# Reading a minibinder's interface with a ribonuclease P protein

The starting design is a 76-residue minibinder that lays its second and third helices and its tail against the target, the ribonuclease P protein component from Cytophagia. Its nonpolar side chains cover a hydrophobic patch, while its acidic ones meet the target's lysines and arginines.

Target sequence: MNYRLPKSERLHADKLIKELFNEGSSFFLYPFKVQFIVKKDQGSGTSEVLFSVSKKKIKKAVGRNFVKRRMREAYRLNKGLIPSTAPAMCIGLIYVSSDLMEFSEIETKIIMALKKLASIVSEN

Starting binder: MSVEELLKKLEQILEAAEKEGNFEKYLDEFFEVYNEAEALIEKDEKKYRKQMDELDEIWDEFMDYFVDEKLDIDDD

Folding the sequences together gives this model.
């Protein structure tokens, strides 16, 4: 509850998740692979985000949860970097490093990823 | 079904997906059961605090597998 994003911001629709990974665009910004797509038939609205930590890189759930909690907090604090006037997106933030990074490093990289997403969606 | 029964069903779906090596096949069923469990938990989140944590953990585990499958991420 306390570390959860509002329900409207959580990517939880199976059709949207399938679309994100089957038809979405991506870029790499270590330690993240960032998957994204503009939400179909909505124009503007609330962006939805999915957080994942590669099981192939971090084998134990406790380690993955450690990183995921930090990713969620970093996103929650910095999501305003994408302007409210921007088209709403479905976003996958996928951590693909074997390192258990500290919060400050994760936050720095999340900020960079959000700024790039903001730049990409503003050019459209 | 009770919240506890729905959580057990989610674990069974995760186990089946893992055994088959095919998480996309089970995604729709997982979401249907997940949404039902979430709806019940939201009616009394204080009562179901433990189950809410369990639901989040099962979701995270399923998604970690699903995303690895979709992105074909290499082992180090």
């Amino acid at each position: 509850m306390n570390y959860r994003l509002p329900k409207s911001e959580r990517l939880h629709a199976d059709k949207l998740i399938k679309e994100l990974f089957n038809e979405g665009s991506s870029f790499f910004l270590y330690p993240f692979k960032v998957q994204f797509i503009v939400k179909k038939d909505q124009g503007s609205g609330t962006s939805e985000v999915l957080f994942s930590v590669s099981k192939k890189k971090i084998k134990k759930a406790v380690g993955r949860n450690f990183v995921k909690r930090r990713m969620r907090e970093a996103y929650r604090l910095n999501k305003g970097l994408i302007p409210s006037t921007a088209p709403a997106m479905c976003i996958g933030l996928i951590y693909v490093s074997s390192d258990l990074m500290e919060f400050s490093e994760i936050e720095t990289k999340i900020i960079m990823a959000l700024k790039k997403l903001a730049s990409i969606v503003s050019e459209n | 079904m009770s919240v506890e029964e729905l959580l057990k069903k989610l674990e069974q779906i995760l186990e089946a997906a893992e055994k088959e090596g095919n998480f996309e096949k089970y995604l729709d069923e997982f979401f249907e059961v997940y949404n039902e469990a979430e709806a019940l938990i939201e009616k009394d989140e204080k009562k179901y605090r433990k189950q809410m944590d369990e639901l989040d953990e099962i979701w995270d585990e399923f998604m970690d597998y699903f995303v690895d499958e979709k992105l074909d991420i290499d082992d180090d």

All structures and binding effects here are computed from modelled interfaces, not measured. Each round makes replacements in the parent, the best binder so far.

## The third helix and its surroundings

Binder Leu71, at the end of the third helix, rests against target Phe21, Lys33 and Ile94. Does L71F leave the target bound more firmly in the prediction? No, less firmly, so the parent stays. The ring trades target Lys33 for Gln35, and binder Ile73 loses target Ser54 and Lys56, although binder Asp72 now pairs with that lysine. The extra bulk may displace the tail.

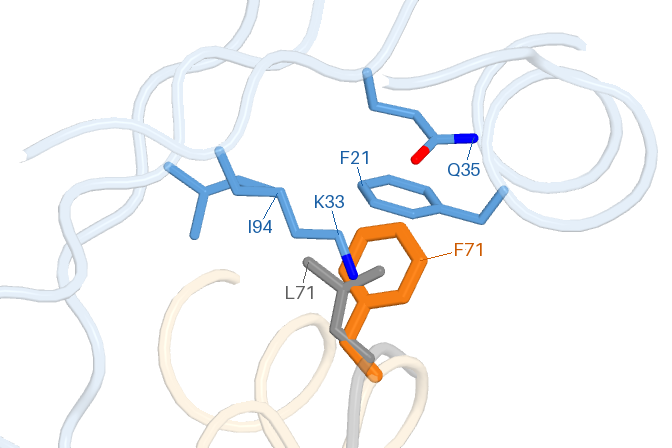
L71F beside target Phe21, Lys33, Gln35 and Ile94, with the old side chain gray, the new one orange and target residues blue. Here and below, any dashes link polar atoms that lie close in one sampled model; the discussion ignores those that don't recur across predictions.

In the tail, binder Asp75 forms a salt bridge with target Lys59. Would D75A make predicted binding worse or better? Neither, and Asp75 stays. The alanine leans on target Lys56 instead, suggesting that this salt bridge is dispensable.

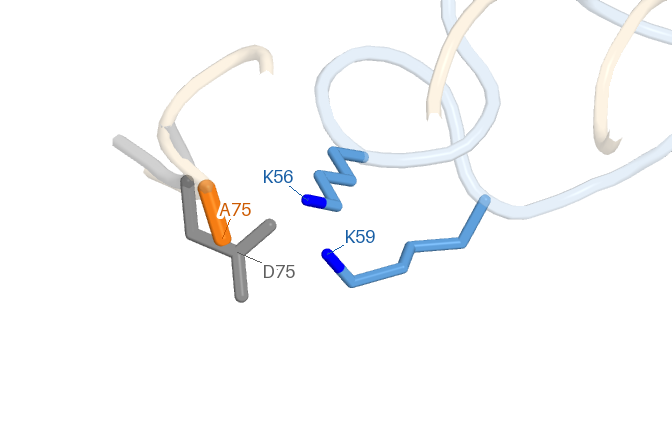
D75A with target Lys56 and Lys59.

Binder Asp28 pairs with target Lys18 near the like-charged Asp14, while binder Asp68 hydrogen-bonds to target Ser54 and the backbone of Lys55 and Lys56. How does D28W with D68E fare against the parent? It is predicted to fare worse and is dropped. Glu68 keeps those hydrogen bonds, but Trp28 lies against target Asp14 without the salt bridge, and binder Ile73 loses its backbone bond to target Lys56. Either replacement could be responsible.

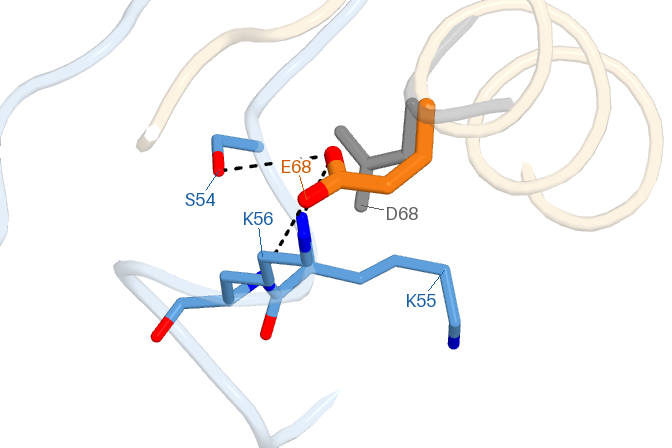
D68E with target Ser54, Lys55 and Lys56.

Binder Asp60 touches target Lys68 and pairs with Arg72. Does D60Q improve or worsen modelled binding? It looks neutral and is not kept. The glutamine hydrogen-bonds to target Lys68, which may offset the lost charge pair.

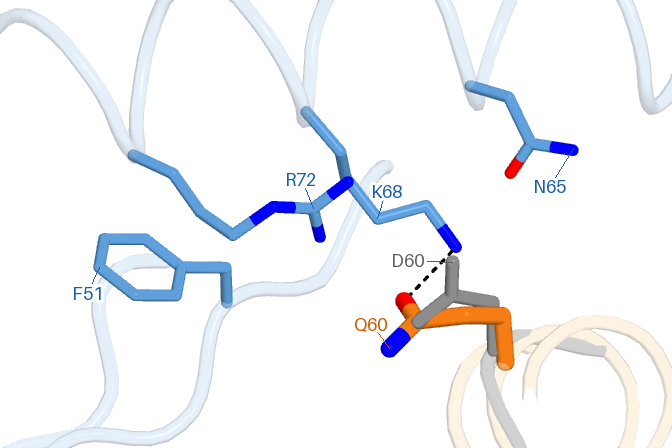
D60Q among target Phe51, Asn65, Lys68 and Arg72.

## The hydrophobic patch and its flanks

Binder Phe31 covers target His12, Ala13, Asp14 and Ile17, and binder Met63 touches target Leu50. Binder Val67 meets target Phe21, Ser52 and Ile94, while binder Asp74 makes a backbone hydrogen bond with target Lys57. Do F31L, M63F, V67A and D74K together give a firmer predicted hold? Yes, and this design becomes the parent.

Leu31 retains target Asp14 and Ile17, Ala67 retains target Phe21 and Ile94, and Lys74 keeps the backbone bond. Phe63 now spans target Ile17 and Leu50. A larger side chain alongside smaller ones may fit the patch better, but this round cannot assign the credit.

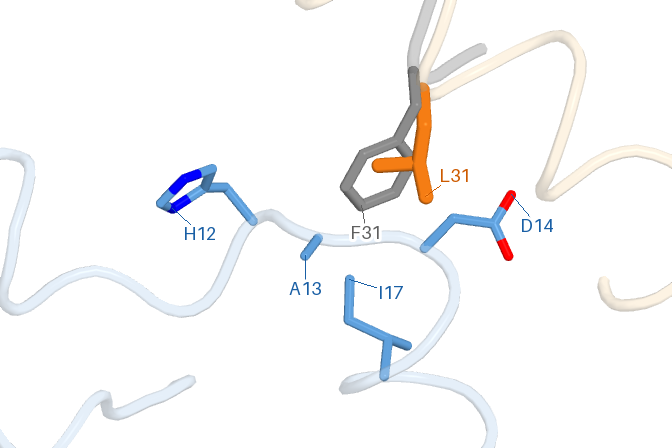
F31L with target His12, Ala13, Asp14 and Ile17.

Binder Tyr65 lies against target Lys55, and binder Ile73 against target Ser54, Lys57 and Val96. Would Y65W with I73H make the binder worse or better? Far worse, by prediction, and both are discarded. Trp65 still reaches target Lys55, but His73 finds no lasting partner, and binder Leu71 loses target Phe21 and Gln35. Losing the tail's nonpolar anchor is a plausible cause, though the tryptophan may contribute.

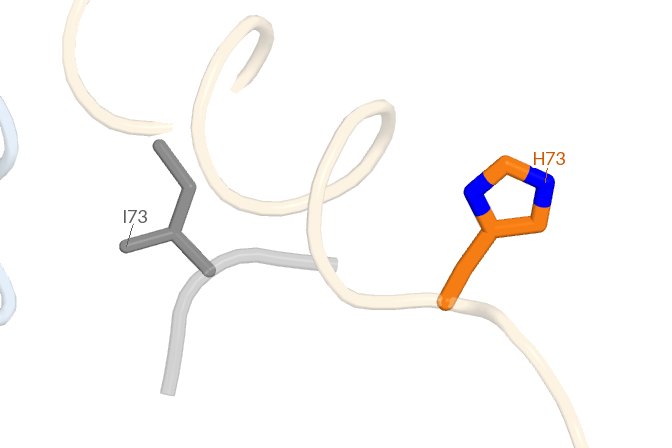
I73H, with the old binder laid onto the new pose and no target residue near enough to draw.

On the second helix, binder Glu42 pairs with target Lys7. How does E42Q compare with the parent? It is predicted to fare about equally, so Glu42 remains. The glutamine only grazes that lysine, which suggests this outlying salt bridge adds little.

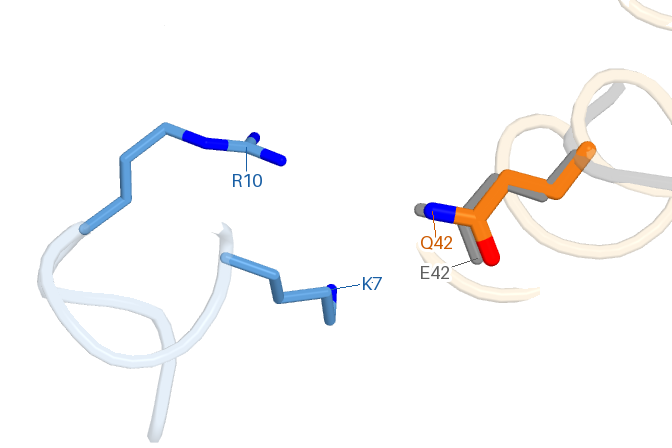
E42Q with target Lys7 and Arg10.

Binder Trp59 touches target His12 in this parent, and binder Phe66 covers target Ile17 and Phe21. Does W59F with F66Y improve or worsen predicted binding? Neither, and the parent stands. Phe59 meets target Leu50 and Tyr66 keeps the old ring's partners, while binder Ile73 loses target Val96. Both sites seem to tolerate another aromatic residue, at least in combination.

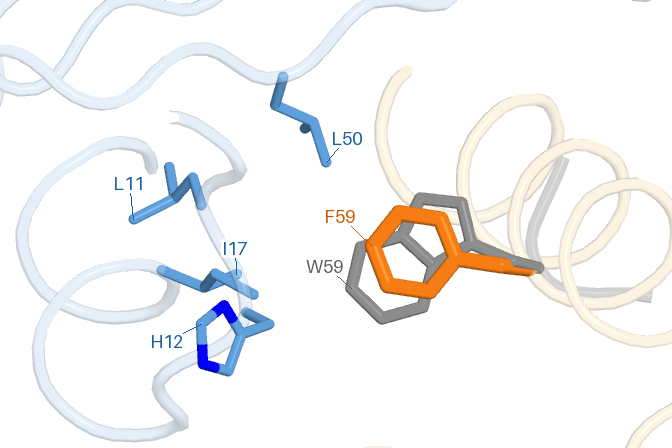
W59F among target Leu11, His12, Ile17 and Leu50.

Binder Phe63 bridges target Ile17 and Leu50. Is the target expected to be held more firmly after F63L? No, less firmly, so the ring stays. The leucine reaches only target Leu50, while binder Leu31 loses target Ile17 and binder Ala67 loses target Ile94. The ring probably fills space that supports the surrounding packing.

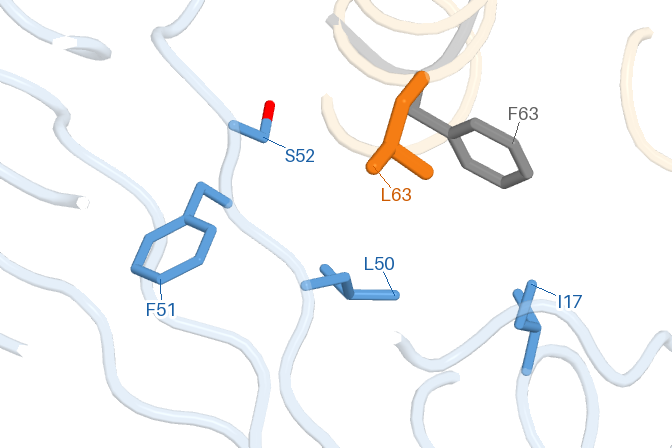
F63L with target Ile17, Leu50, Phe51 and Ser52.

Binder Leu71 now nestles among target Phe21, Lys33, Gln35 and Ile94. Would L71P make modelled binding worse or better? Far worse, and it is rejected. The proline has no stable contact with the target, binder Ile73 loses target Ser54 and Val96, and binder Asp75 loses target Lys59. Proline lacks both leucine's reach and a backbone amide hydrogen, so it probably disturbs the helix end and the tail beyond.

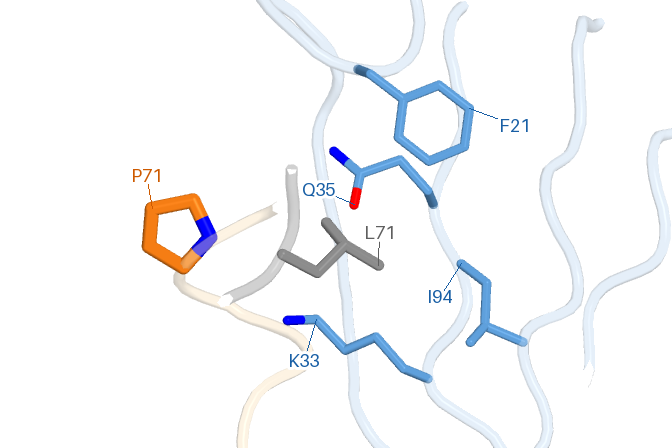
L71P with target Phe21, Lys33, Gln35 and Ile94.

## Along the second helix

Binder Glu38 forms salt bridges with target Lys7 and Arg10. How does E38D fare against the parent? It is predicted to fare better and is carried forward. The aspartate keeps those partners and adds target Arg4. Binder Asn35 also gains a hydrogen bond to the backbone of target His12, and binder Trp59 reaches target Leu50. With the charge unchanged, the shorter side chain seems to place it better.

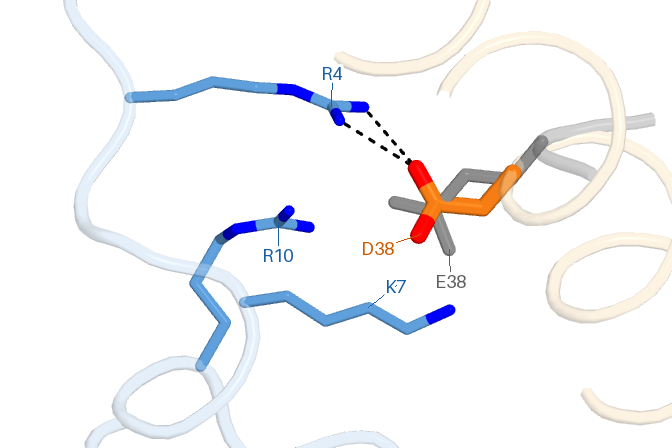
E38D with target Arg4, Lys7 and Arg10.

Binder Asp28 still pairs with target Lys18 close to Asp14, while binder Lys70 touches target Phe21 and hydrogen-bonds to Asn22. Does D28S with K70M improve or worsen predicted binding? It improves it, giving a new parent. Ser28 hydrogen-bonds to target Asp14 and Lys18, Met70 keeps only target Phe21, and binder Phe66 picks up target Ile17. Relief of charge repulsion and a more hydrophobic neighbor for the target's ring could both help, but neither is tested alone.

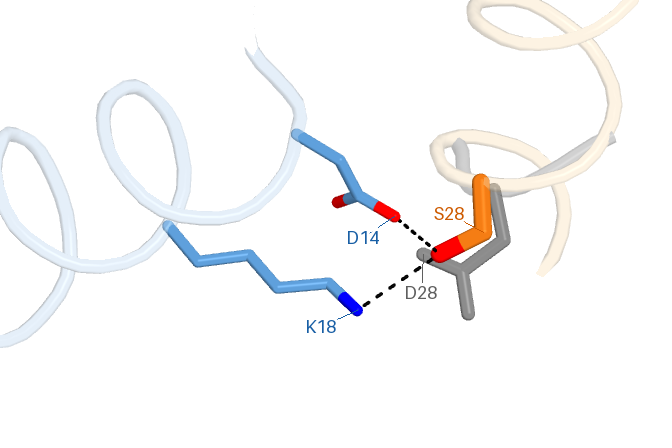
D28S with target Asp14 and Lys18.

Binder Leu31 sits against target Asp14 and Ile17. Does L31Y give a firmer modelled hold? No, a far weaker one, and leucine stays. The tyrosine adds hydrogen bonds to the backbone of target Leu11, His12 and Ala13. Yet binder Ser28, Asn35 and Asp60 lose polar links to target Lys18, His12 and Lys68, respectively. Accommodating the ring and its hydroxyl may cost more elsewhere than it earns locally.

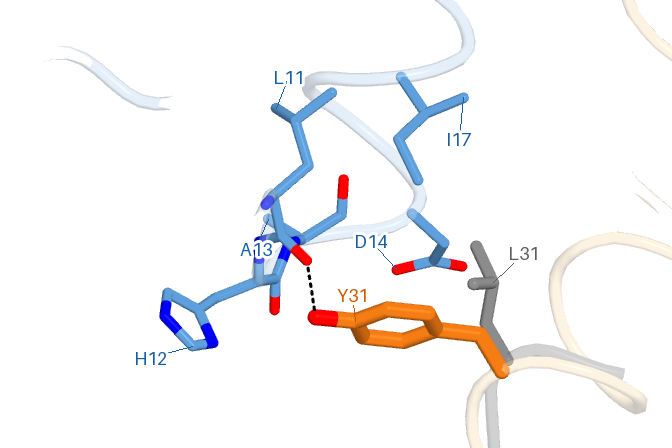
L31Y with target Leu11, His12, Ala13, Asp14 and Ile17.

## The charged rim

Binder Lys74 holds target Lys57 through a backbone hydrogen bond. Would K74R make predicted binding worse or better? Neither, so the parent is unchanged. Arginine keeps the same bond, presumably because it does not involve the side chain.

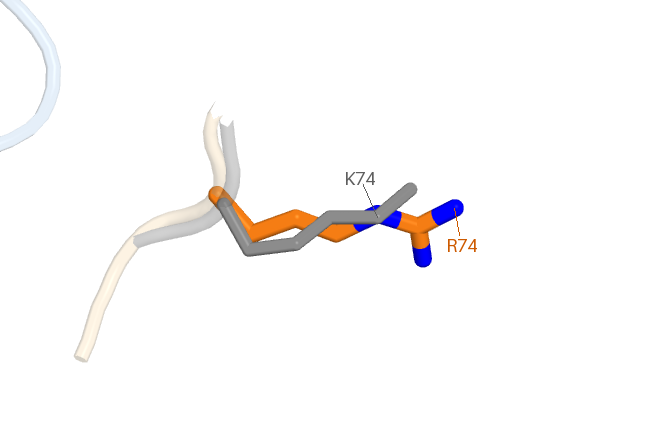
K74R, with no target residue close enough to appear.

Binder Asp56 pairs with target Arg4. How does D56N compare with the parent? About equally in the prediction, and it is not adopted. The asparagine merely brushes that arginine, but binder Glu45 takes up a salt bridge with it, which may compensate.

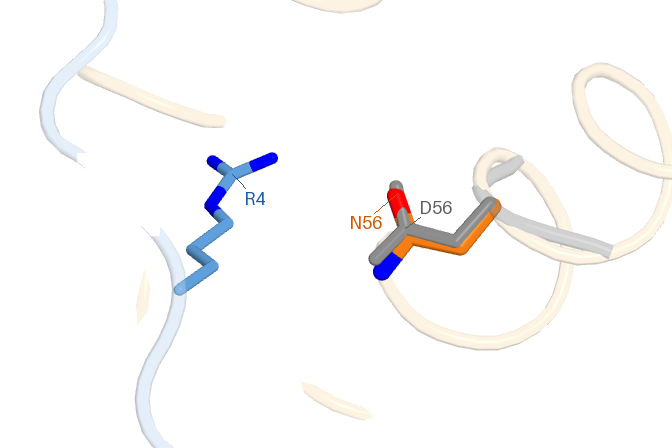
D56N with target Arg4.

Binder Asn35 bonds to the backbone of target His12, and binder Glu42 and Glu61 pair with target Lys7 and Arg64, respectively. Binder Asp76 engages target Lys57 and Ser98. Do N35D, E42Q, E61P and D76P together improve or worsen computed binding? They worsen it and are set aside.

Asp35, Gln42 and Pro61 scarcely reach the old partners, and Pro76 makes no lasting contact. Binder Asp38 also loses target Arg4 and Arg10, and binder Trp59 loses target Leu50. Since E42Q alone looks neutral in an earlier parent, suspicion falls on the others, including a proline within a helix, or on the accumulated losses.

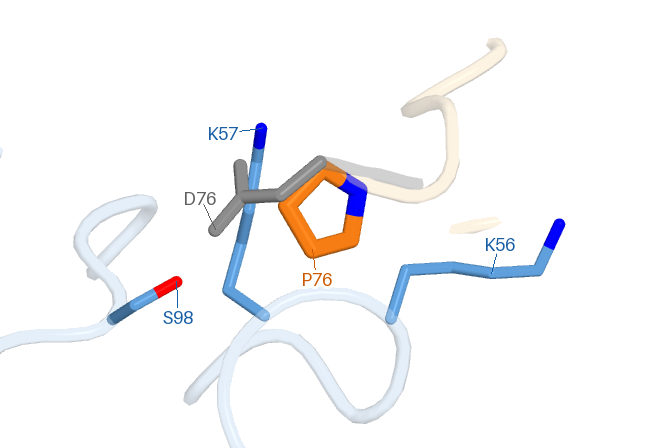
D76P with target Lys56, Lys57 and Ser98.

## The whole interface

The best design carries D28S, F31L, E38D, M63F, V67A, K70M and D74K. It is predicted to bind far better than the start, with a confidently modelled interface.

Final binder: MSVEELLKKLEQILEAAEKEGNFEKYLSEFLEVYNEADALIEKDEKKYRKQMDELDEIWDEFFDYFADEMLDIKDD

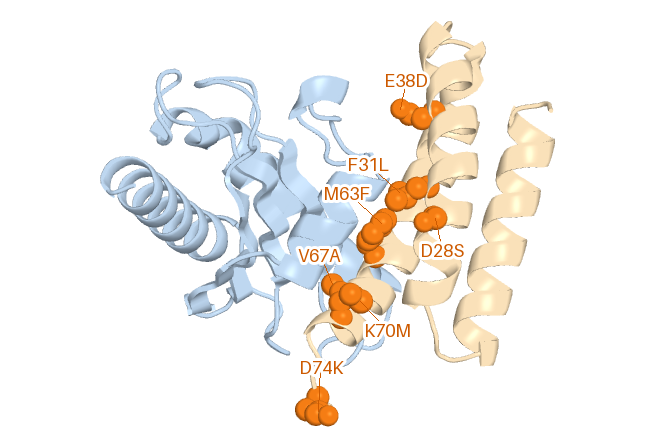
The final complex, with the target pale blue, the binder pale orange and side chains that differ from the start as orange spheres.

The predictions favor closely fitted nonpolar side chains over target Ile17, Phe21, Leu50 and Ile94. On the binder, that means phenylalanine over leucine at 63, and leucine at 31 and 71. Ala67 and Met70 suit this surface and Ile73 appears to anchor the tail, though their evidence comes from combined replacements.

Around the patch, the predictions favor a short acid at binder position 38, facing target Arg4, Lys7 and Arg10, and probably a small, neutral hydrogen-bonding residue at binder position 28. Binder Asp64 and Asp68 keep their bonds to the target backbone in the final design. Acids at binder positions 42, 56, 60 and 75 each seem dispensable alone.

The models argue against tyrosine at binder position 31, phenylalanine or proline at 71, and combinations that loosen the tail or strip several polar contacts at once.